Engineer: What is the target?

Analyst: A bacterial HicA family toxin, part of a type II toxin-antitoxin system.

Engineer: The binder is a nanobody, with both chains numbered sequentially rather than by an antibody scheme.

Target: MTRKAKLYAKARVNPRGLRFAEFVALVKAFGFAFDHQTGSHRIHKHATIGRIVNVQPASDGKAKAVQVRAFLAIIERYGLSLEDEG

Starting binder: QVQLVESGGGLVQAGGSLRLSCGASGTISNIYYMGWYRQASGKQRELVASILSDGGTVYADSVKGRFTISRDNAKNTVYLQMNSLKPEDTAVYYCKATELSGGGTYPYWGQGTQVTVSS

Predicted structure:
Amino acid sequence: MTRKAKLYAKARVNPRGLRFAEFVALVKAFGFAFDHQTGSHRIHKHATIGRIVNVQPASDGKAKAVQVRAFLAIIERYGLSLEDEG
Amino acid sequence: QVQLVESGGGLVQAGGSLRLSCGASGTISNIYYMGWYRQASGKQRELVASILSDGGTVYADSVKGRFTISRDNAKNTVYLQMNSLKPEDTAVYYCKATELSGGGTYPYWGQGTQVTVSS
């Protein structure tokens, strides 16, 4: 299982356990790219589906669970897949 | 191995209609997502419409009210009914299917079918 696949599995099993850097890596692994930042809000955009994902650190250095769950819903809704998509 | 085959593209006058079809073949157990994307010359590929196995749909704002996506799960086939076509709908249209397998999601893409809308 690749590092990116392990991150995806971790996010599905325990959204609250994902560190901020892990969530950023996972968002990029699904084809989102950093677009801009407003305050603590780091906005990533997927050019093909036209959706954005907001990524902010929680006070404990983890990702915000609500943002992880919202991201997972986007993955499911738009049929996105990890890297190396043709 | 899944193979996607698009059909139904062609040349049509503005205001006309086309129906695209995409069949998924091969040994697949769980295609939960099927969708249509398009790429006009010199532009990035964009989502047009998608449909989940439970019937949930998404449409790009530019096609809402004109295009309708539907799905025949028994045939592993997705359709795109395109009405009131405009020259700006001219593009290569690609079918996508996403398989859920082994804790992961796996995409399959068709080779594309050309849609040309003349004024």
């Amino acid at each position: 299982m690749t590092r990116k696949a392990k991150l995806y599995a971790k996010a599905r099993v325990n959204p609250r356990g994902l560190r901020f850097a892990e969530f950023v890596a996972l968002v990029k692994a699904f084809g989102f790219a950093f677009d801009h930042q407003t305050g603590s809000h780091r906005i990533h955009k997927h050019a093909t589906i036209g959706r954005i994902v907001n990524v902010q650190p929680a006070s404990d250095g983890k990702a915000k669970a609500v943002q992880v769950r919202a991201f997972l819903a986007i993955i499911e809704r738009y049929g996105l897949s990890l890297e190396d998509e043709g | 191995q899944v193979q996607l085959v698009e059909s139904g593209g062609g040349l049509v006058q503005a205001g006309g209609s086309l129906r695209l079809s995409c069949g998924a073949s091969g040994t697949i157990s769980n295609i939960y997502y099927m969708g249509w994307y398009r790429q006009a010359s010199g532009k990035q590929r964009e989502l047009v419409a998608s449909i989940l196995s439970d019937g949930g749909t998404v449409y790009a704002d530019s096609v809402k009210g004109r295009f309708t996506i539907s799905r025949d799960n028994a045939k592993n086939t997705v359709y795109l009914q395109m009405n009131s076509l405009k020259p700006e709908d001219t593009a290569v249209y690609y079918c996508k299917a996403t398989e859920l397998s082994g804790g992961g999601t796996y995409p399959y893409w068709g080779q594309g079918t050309q849609v040309t809308v003349s004024s």

Where does it sit?

Analyst: Mainly on the target's helix end at Glu76 to Tyr78 and the following loop, Gly79 to Ser81. The binder's CDR1 and CDR2 meet the helix end, CDR3 follows the loop and reaches target Arg12, and the framework lies against target Thr48. All structures and effects on binding here are computed, not measured.

Engineer: What does Y32E/S50Y/Y106L do, with a change in each CDR?

Analyst: Predicted affinity falls sharply, and no reliable pose emerges. Binder Tyr32 lay against target Glu76 and Gly79, while Ser50 and Tyr106 only grazed the target. Glutamate might repel Glu76, or the larger Tyr50 might crowd the interface, but these effects cannot be separated.

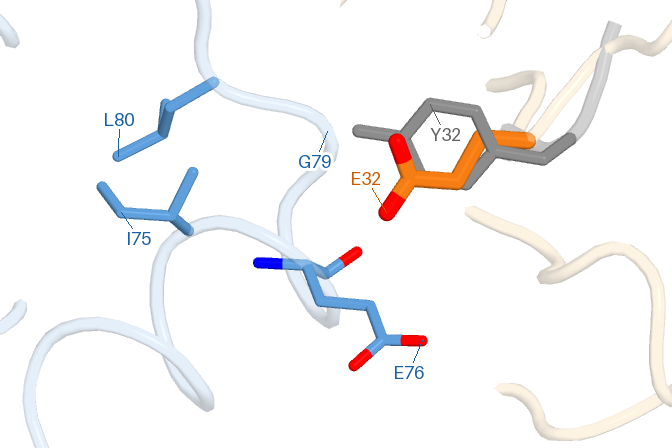
Y32E overlaid on the earlier pose near target Glu76 and Gly79, with the old side chain gray, the new one orange and target residues blue. Only one of the repeated predictions is pictured each time, with dashes for its possible hydrogen bonds; the description keeps to bonds found in a majority of the models.

Engineer: And G56I alone, in CDR2?

Analyst: It is predicted to be very harmful, leaving the pose uncertain. Binder Gly56 only brushed target Arg77, so lost contact explains little. Isoleucine branches close to the backbone and may restrict a loop shape that glycine allows.

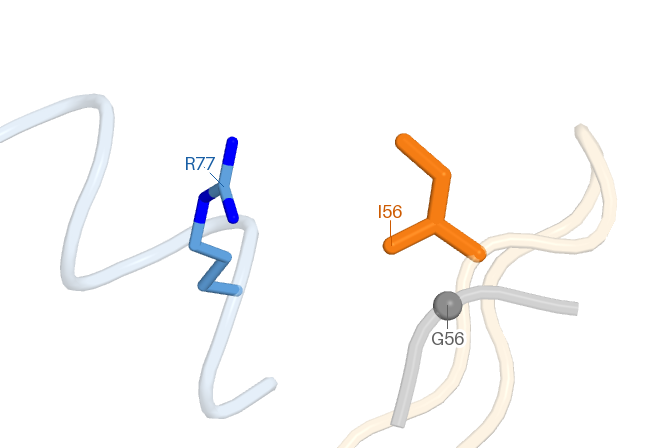
G56I beside target Arg77.

Engineer: How about Y32R/L52V, in CDR1 and CDR2?

Analyst: Predicted affinity holds about level, and the starting design remains the baseline. Binder Arg32 keeps no steady contact where tyrosine met target Glu76 and Gly79, while Val52 rests on target Arg77 as leucine did. The ring at 32 seems dispensable, and a smaller hydrophobic group at 52 appears sufficient.

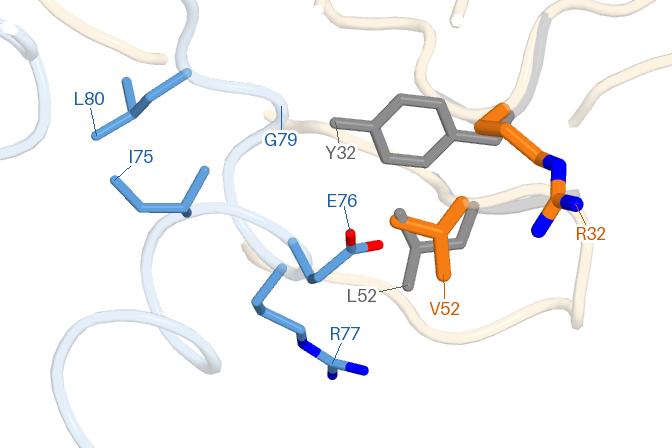
Y32R/L52V near target Glu76, Arg77 and Gly79.

Engineer: What comes of G103I/Y106F, both in CDR3?

Analyst: The pair is predicted to be harmful, with no dependable pose. Binder Gly103 hydrogen-bonded to target Arg12 through its backbone, and Tyr106 hardly reached target Ser81. Phenylalanine removes only a hydroxyl, so isoleucine disturbing that backbone is the likelier cause, though unproven.

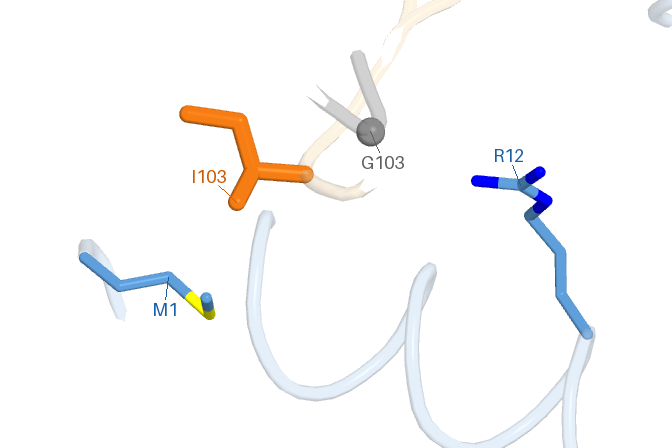
G103I near target Met1 and Arg12.

Engineer: And T98I/G103D/T105G in the same loop?

Analyst: Predicted affinity falls steeply, and the binder's placement is unresolved. Its Thr98 and Thr105 hydrogen-bonded to the backbone of target Gly79 and Leu80, respectively. Both hydroxyls go, along with the glycine that met target Arg12, so several anchors may be weakened at once.

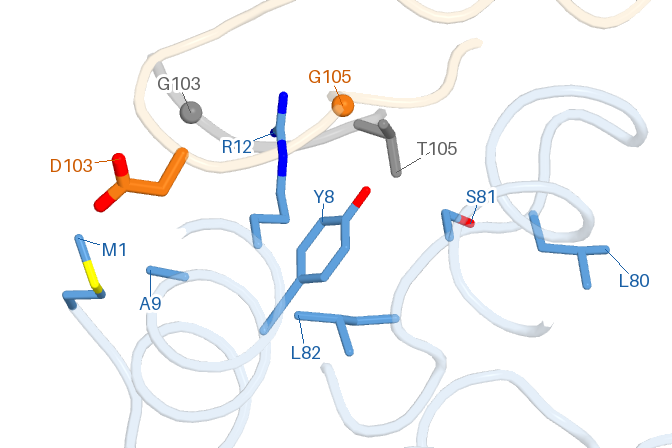
G103D/T105G near target Arg12, Leu80 and Ser81.

Engineer: What about G104L, also in CDR3?

Analyst: Predicted affinity rises greatly, making this the new baseline. Binder Gly104 had no steady contact, whereas leucine packs against target Tyr8. Covering that aromatic ring with a hydrophobic side chain probably explains the gain, which comes despite binder Tyr33 losing its hydrogen bond to the backbone of target Tyr78.

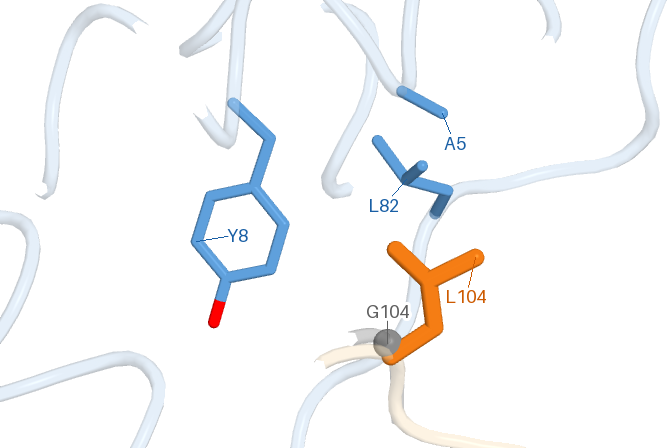
G104L near target Ala5, Tyr8 and Leu82.

Engineer: How does L100Y/T105P/P107S fare in that loop?

Analyst: It is predicted to be helpful, and all three changes join the baseline. Binder Pro105 gives up threonine's hydrogen bonds to target Leu80 and Ser81, but nestles against Tyr8, Phe30 and Ser81. Binder Ser107 replaces proline's packing on target Ser81 with hydrogen bonds to that residue and the Gly79 backbone. Binder Tyr100 skims the target, where leucine had no steady contact.

Elsewhere, binder Tyr33 regains its bond and Tyr32 slips off target Gly79. A nonpolar ring by the aromatics and a hydroxyl by the polar loop both make chemical sense, but the credit belongs to the set.

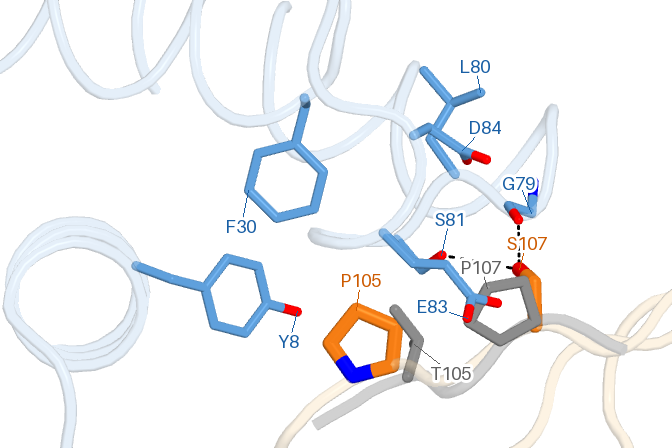
T105P/P107S near target Tyr8, Phe30, Gly79 and Ser81.

Engineer: What happens with Y32H/E99V, in CDR1 and CDR3?

Analyst: Predicted affinity rises, so both are carried forward. Binder His32 hydrogen-bonds to the backbone of target Glu76, a residue tyrosine merely leaned on, while binder Tyr33 again loses its bond. Neither glutamate nor valine at 99 makes steady contact. The histidine bond is the visible explanation, but removing a charge at 99 could contribute indirectly.

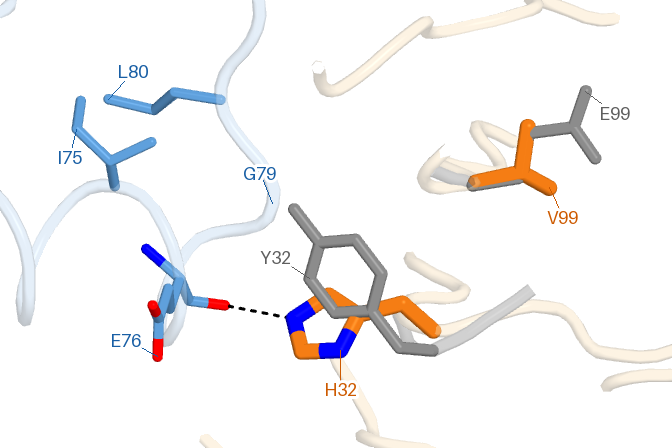
Y32H/E99V, with target Ile75, Glu76 and Gly79.

Engineer: And L104V/Y106G/S107W in CDR3?

Analyst: That is predicted to be strongly harmful. Binder Leu104 lay on target Ala5 and Tyr8, but the shorter valine holds neither, and Gly106 loses a faint touch on target Ser81. Trp107 trades serine's bonds for broad packing, including target Tyr8 and Phe30, and a bond to the Leu80 backbone.

Other bonds form too, but binder His32, Leu47 and Thr98 lose theirs to target Glu76, Thr48 and Gly79. The bulky tryptophan may gain its contacts by shifting the whole binder.

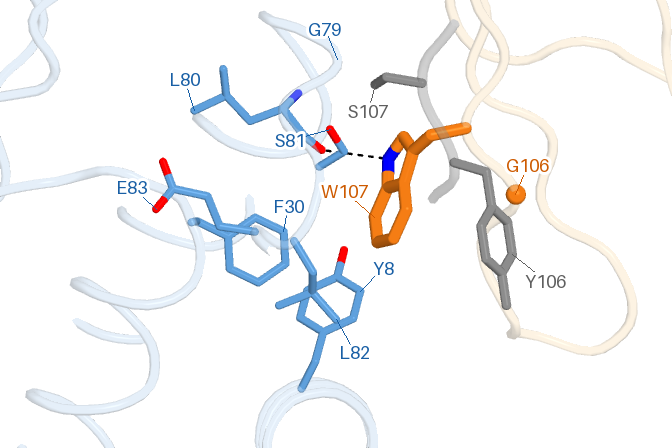
S107W/Y106G near target Tyr8, Phe30, Leu80 and Ser81.

Engineer: What does G103Y/P105T do there?

Analyst: Predicted affinity falls. Binder Tyr103 rests on target Ala9 in place of glycine's bond to Arg12. Thr105 bonds to the backbone of target Leu82 but leaves Phe30. Binder Tyr100 and Gly102 gain hydrogen bonds, yet Leu104 comes off target Ala5 and Tyr8, and Ser107 lets go of Gly79. The new bonds apparently do not repay those losses.

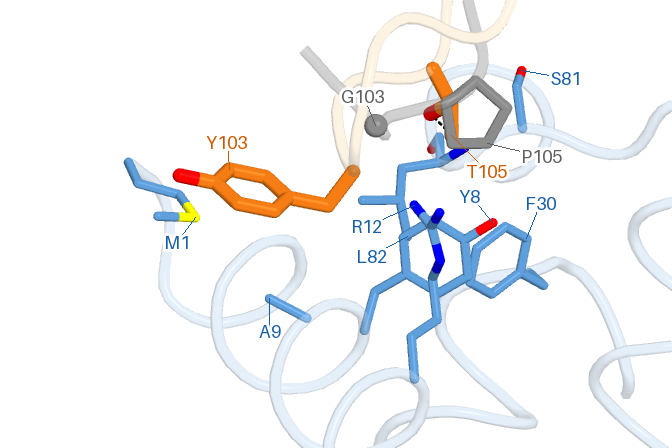
P105T/G103Y near target Tyr8, Ala9, Arg12 and Phe30.

Engineer: How about G56R/T57S/Y100I, across CDR2 and CDR3?

Analyst: The set is predicted to be harmless, with no real gain, so the baseline stands. Binder Ser57 keeps threonine's bond to target Arg77, which uses the binder's backbone. Ile100 drops tyrosine's marginal contacts, and Pro105 picks up target Leu80. Arg56 is tolerated despite bringing like charge near target Arg77, so that position need not be glycine.

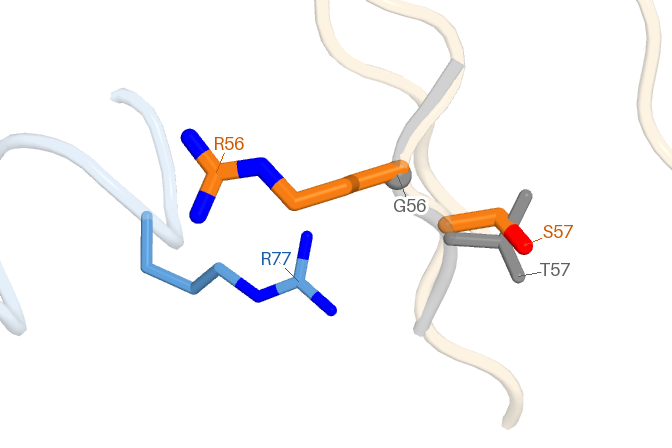
T57S/G56R beside target Arg77.

Engineer: And L104I by itself?

Analyst: Predicted affinity is essentially unchanged, and leucine stays. Binder Ile104 covers target Ala5 and Tyr8 just as leucine does, suggesting that hydrophobic size matters more here than exact branching.

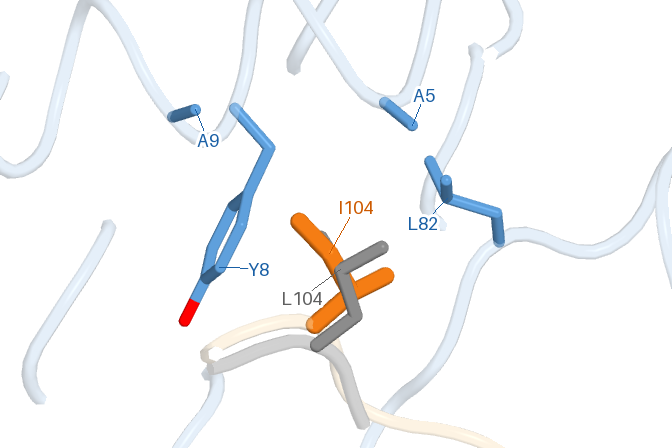
L104I near target Ala5 and Tyr8.

Engineer: What about Y100V/P105T in CDR3?

Analyst: A large fall in predicted affinity follows. Binder Val100 loses tyrosine's light contacts. Thr105 bonds to the backbone of target Leu80 and stays on Ser81, but abandons Tyr8 and Phe30. As in the earlier step with P105T, binder Leu104 loses its packing and Ser107 its bond to target Gly79. That repetition suggests proline positions its neighbours, although P105T never appears alone.

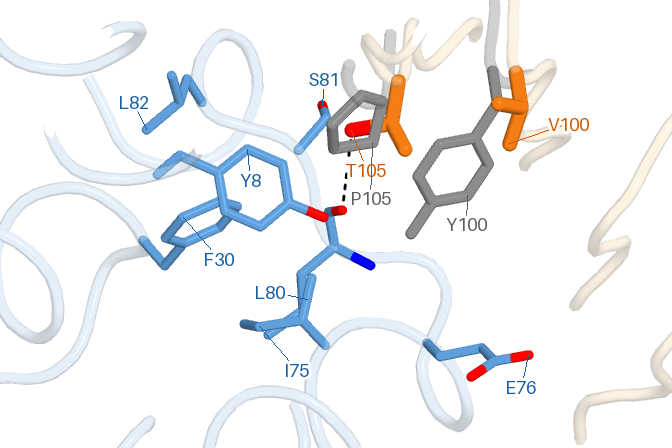
P105T/Y100V near target Tyr8, Phe30, Glu76 and Leu80.

Engineer: And P105Y alone?

Analyst: It is predicted to be harmful. Binder Tyr105 keeps target Tyr8 and Ser81 but exchanges Phe30 for Ile75, and binder Tyr100 gains a bond to target Arg12. Meanwhile, Leu104 leaves target Tyr8 and Ser107 releases Gly79. A larger ring seems no substitute for proline's compact shape and constrained backbone.

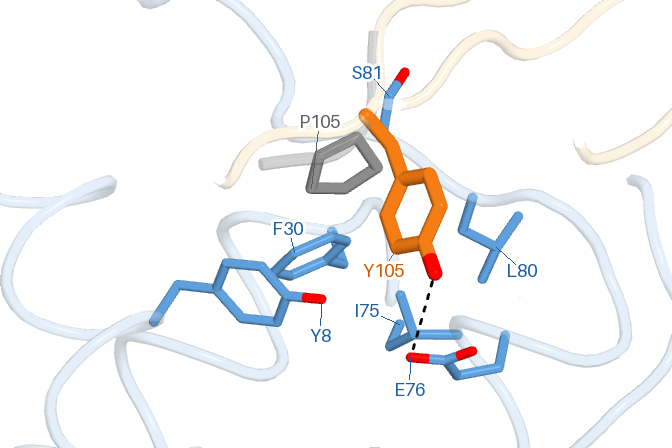
P105Y near target Tyr8, Phe30, Ile75 and Ser81.

Engineer: What does S107W do by itself?

Analyst: Predicted affinity falls heavily, and no trustworthy pose remains. Binder Ser107 hydrogen-bonded to target Gly79 and Ser81, and tryptophan replaces its hydroxyl with much more bulk. Earlier, Trp107 had a pose alongside smaller residues at 104 and 106, so crowding is plausible here.

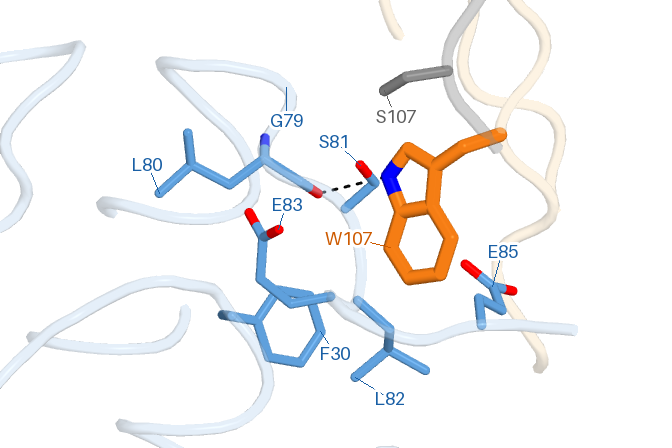
S107W near target Gly79, Leu80 and Ser81.

Engineer: How does Y33I/T98N/P105G fare, in CDR1 and CDR3?

Analyst: Together they are predicted to be very harmful, and the pose cannot be settled. Binder Tyr33 covered target Tyr78 and Gly79, Thr98 bonded to the Gly79 backbone, and Pro105 met Tyr8 and Phe30. Losing the aromatic ring, altering the hydrogen-bonding group or loosening the loop could each be responsible.

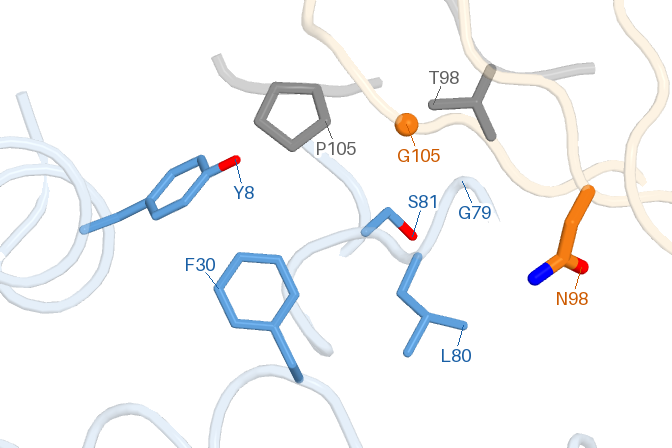
P105G/T98N near target Tyr8, Phe30 and Gly79.

Engineer: And H32Y/K96N/P105F, in those same loops?

Analyst: Predicted affinity falls a long way, without a credible pose. The binder gives up the His32 that bonded to target Glu76, the proline at 105, and Lys96, which bonded to the target's Gly79 backbone and formed a salt bridge with Asp84. Short, neutral asparagine cannot make that bridge, though its share of the loss is unknown.

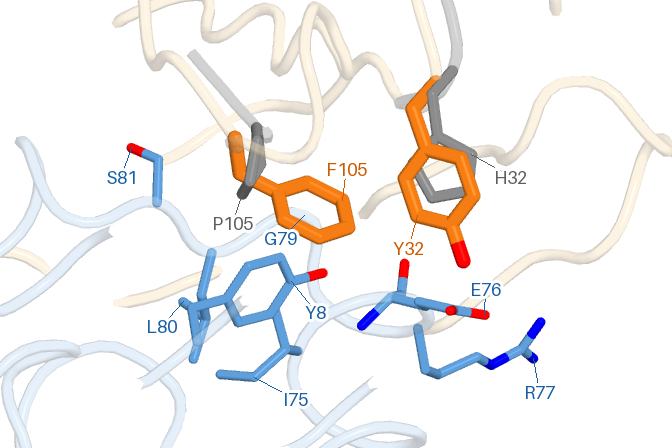
P105F/H32Y overlaid on the earlier pose near target Tyr8, Glu76 and Ser81.

Engineer: Which design comes out best overall?

Analyst: The one carrying Y32H/E99V/L100Y/G104L/T105P/P107S. Its predicted affinity is far above that of the start, and its interface is modelled with confidence.

Final binder: QVQLVESGGGLVQAGGSLRLSCGASGTISNIHYMGWYRQASGKQRELVASILSDGGTVYADSVKGRFTISRDNAKNTVYLQMNSLKPEDTAVYYCKATVYSGGLPYSYWGQGTQVTVSS

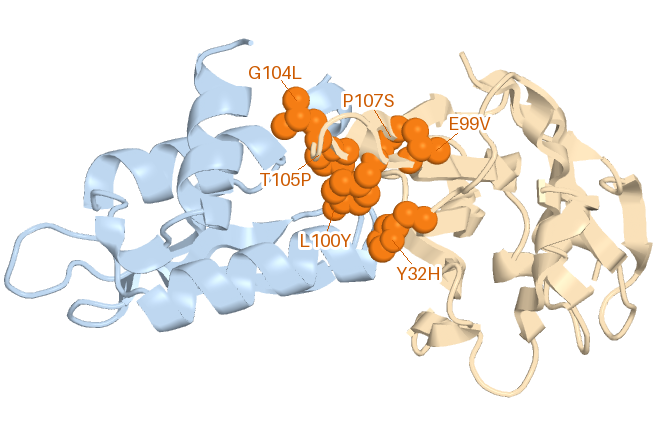
The final complex, with the target pale blue, the binder pale orange and side chains that differ from the start as orange spheres.

Engineer: So what does this target want from a binder?

Analyst: The predictions favor hydrophobic cover for target Ala5, Tyr8 and Phe30: leucine or isoleucine at binder position 104, and proline at 105. Along the target's Gly79 to Ser81 loop, they favor hydrogen bonding from binder Thr98 and a small Ser107, with Lys96 also reaching target Asp84. Binder His32 suits the backbone of target Glu76, and Gly103 that loop's approach to target Arg12, though neither is examined alone.

The rest of the modelled interface has binder Tyr33, Leu52, Thr57 and Val58 around target Arg77 to Gly79, and framework Tyr37 and Leu47 on target Thr48. Positions 52, 57 and 100 appear to allow some variation. The predictions argue against isoleucine at 56, tryptophan at 107, replacing Pro105, and adding contacts that displace the existing packing and backbone bonds.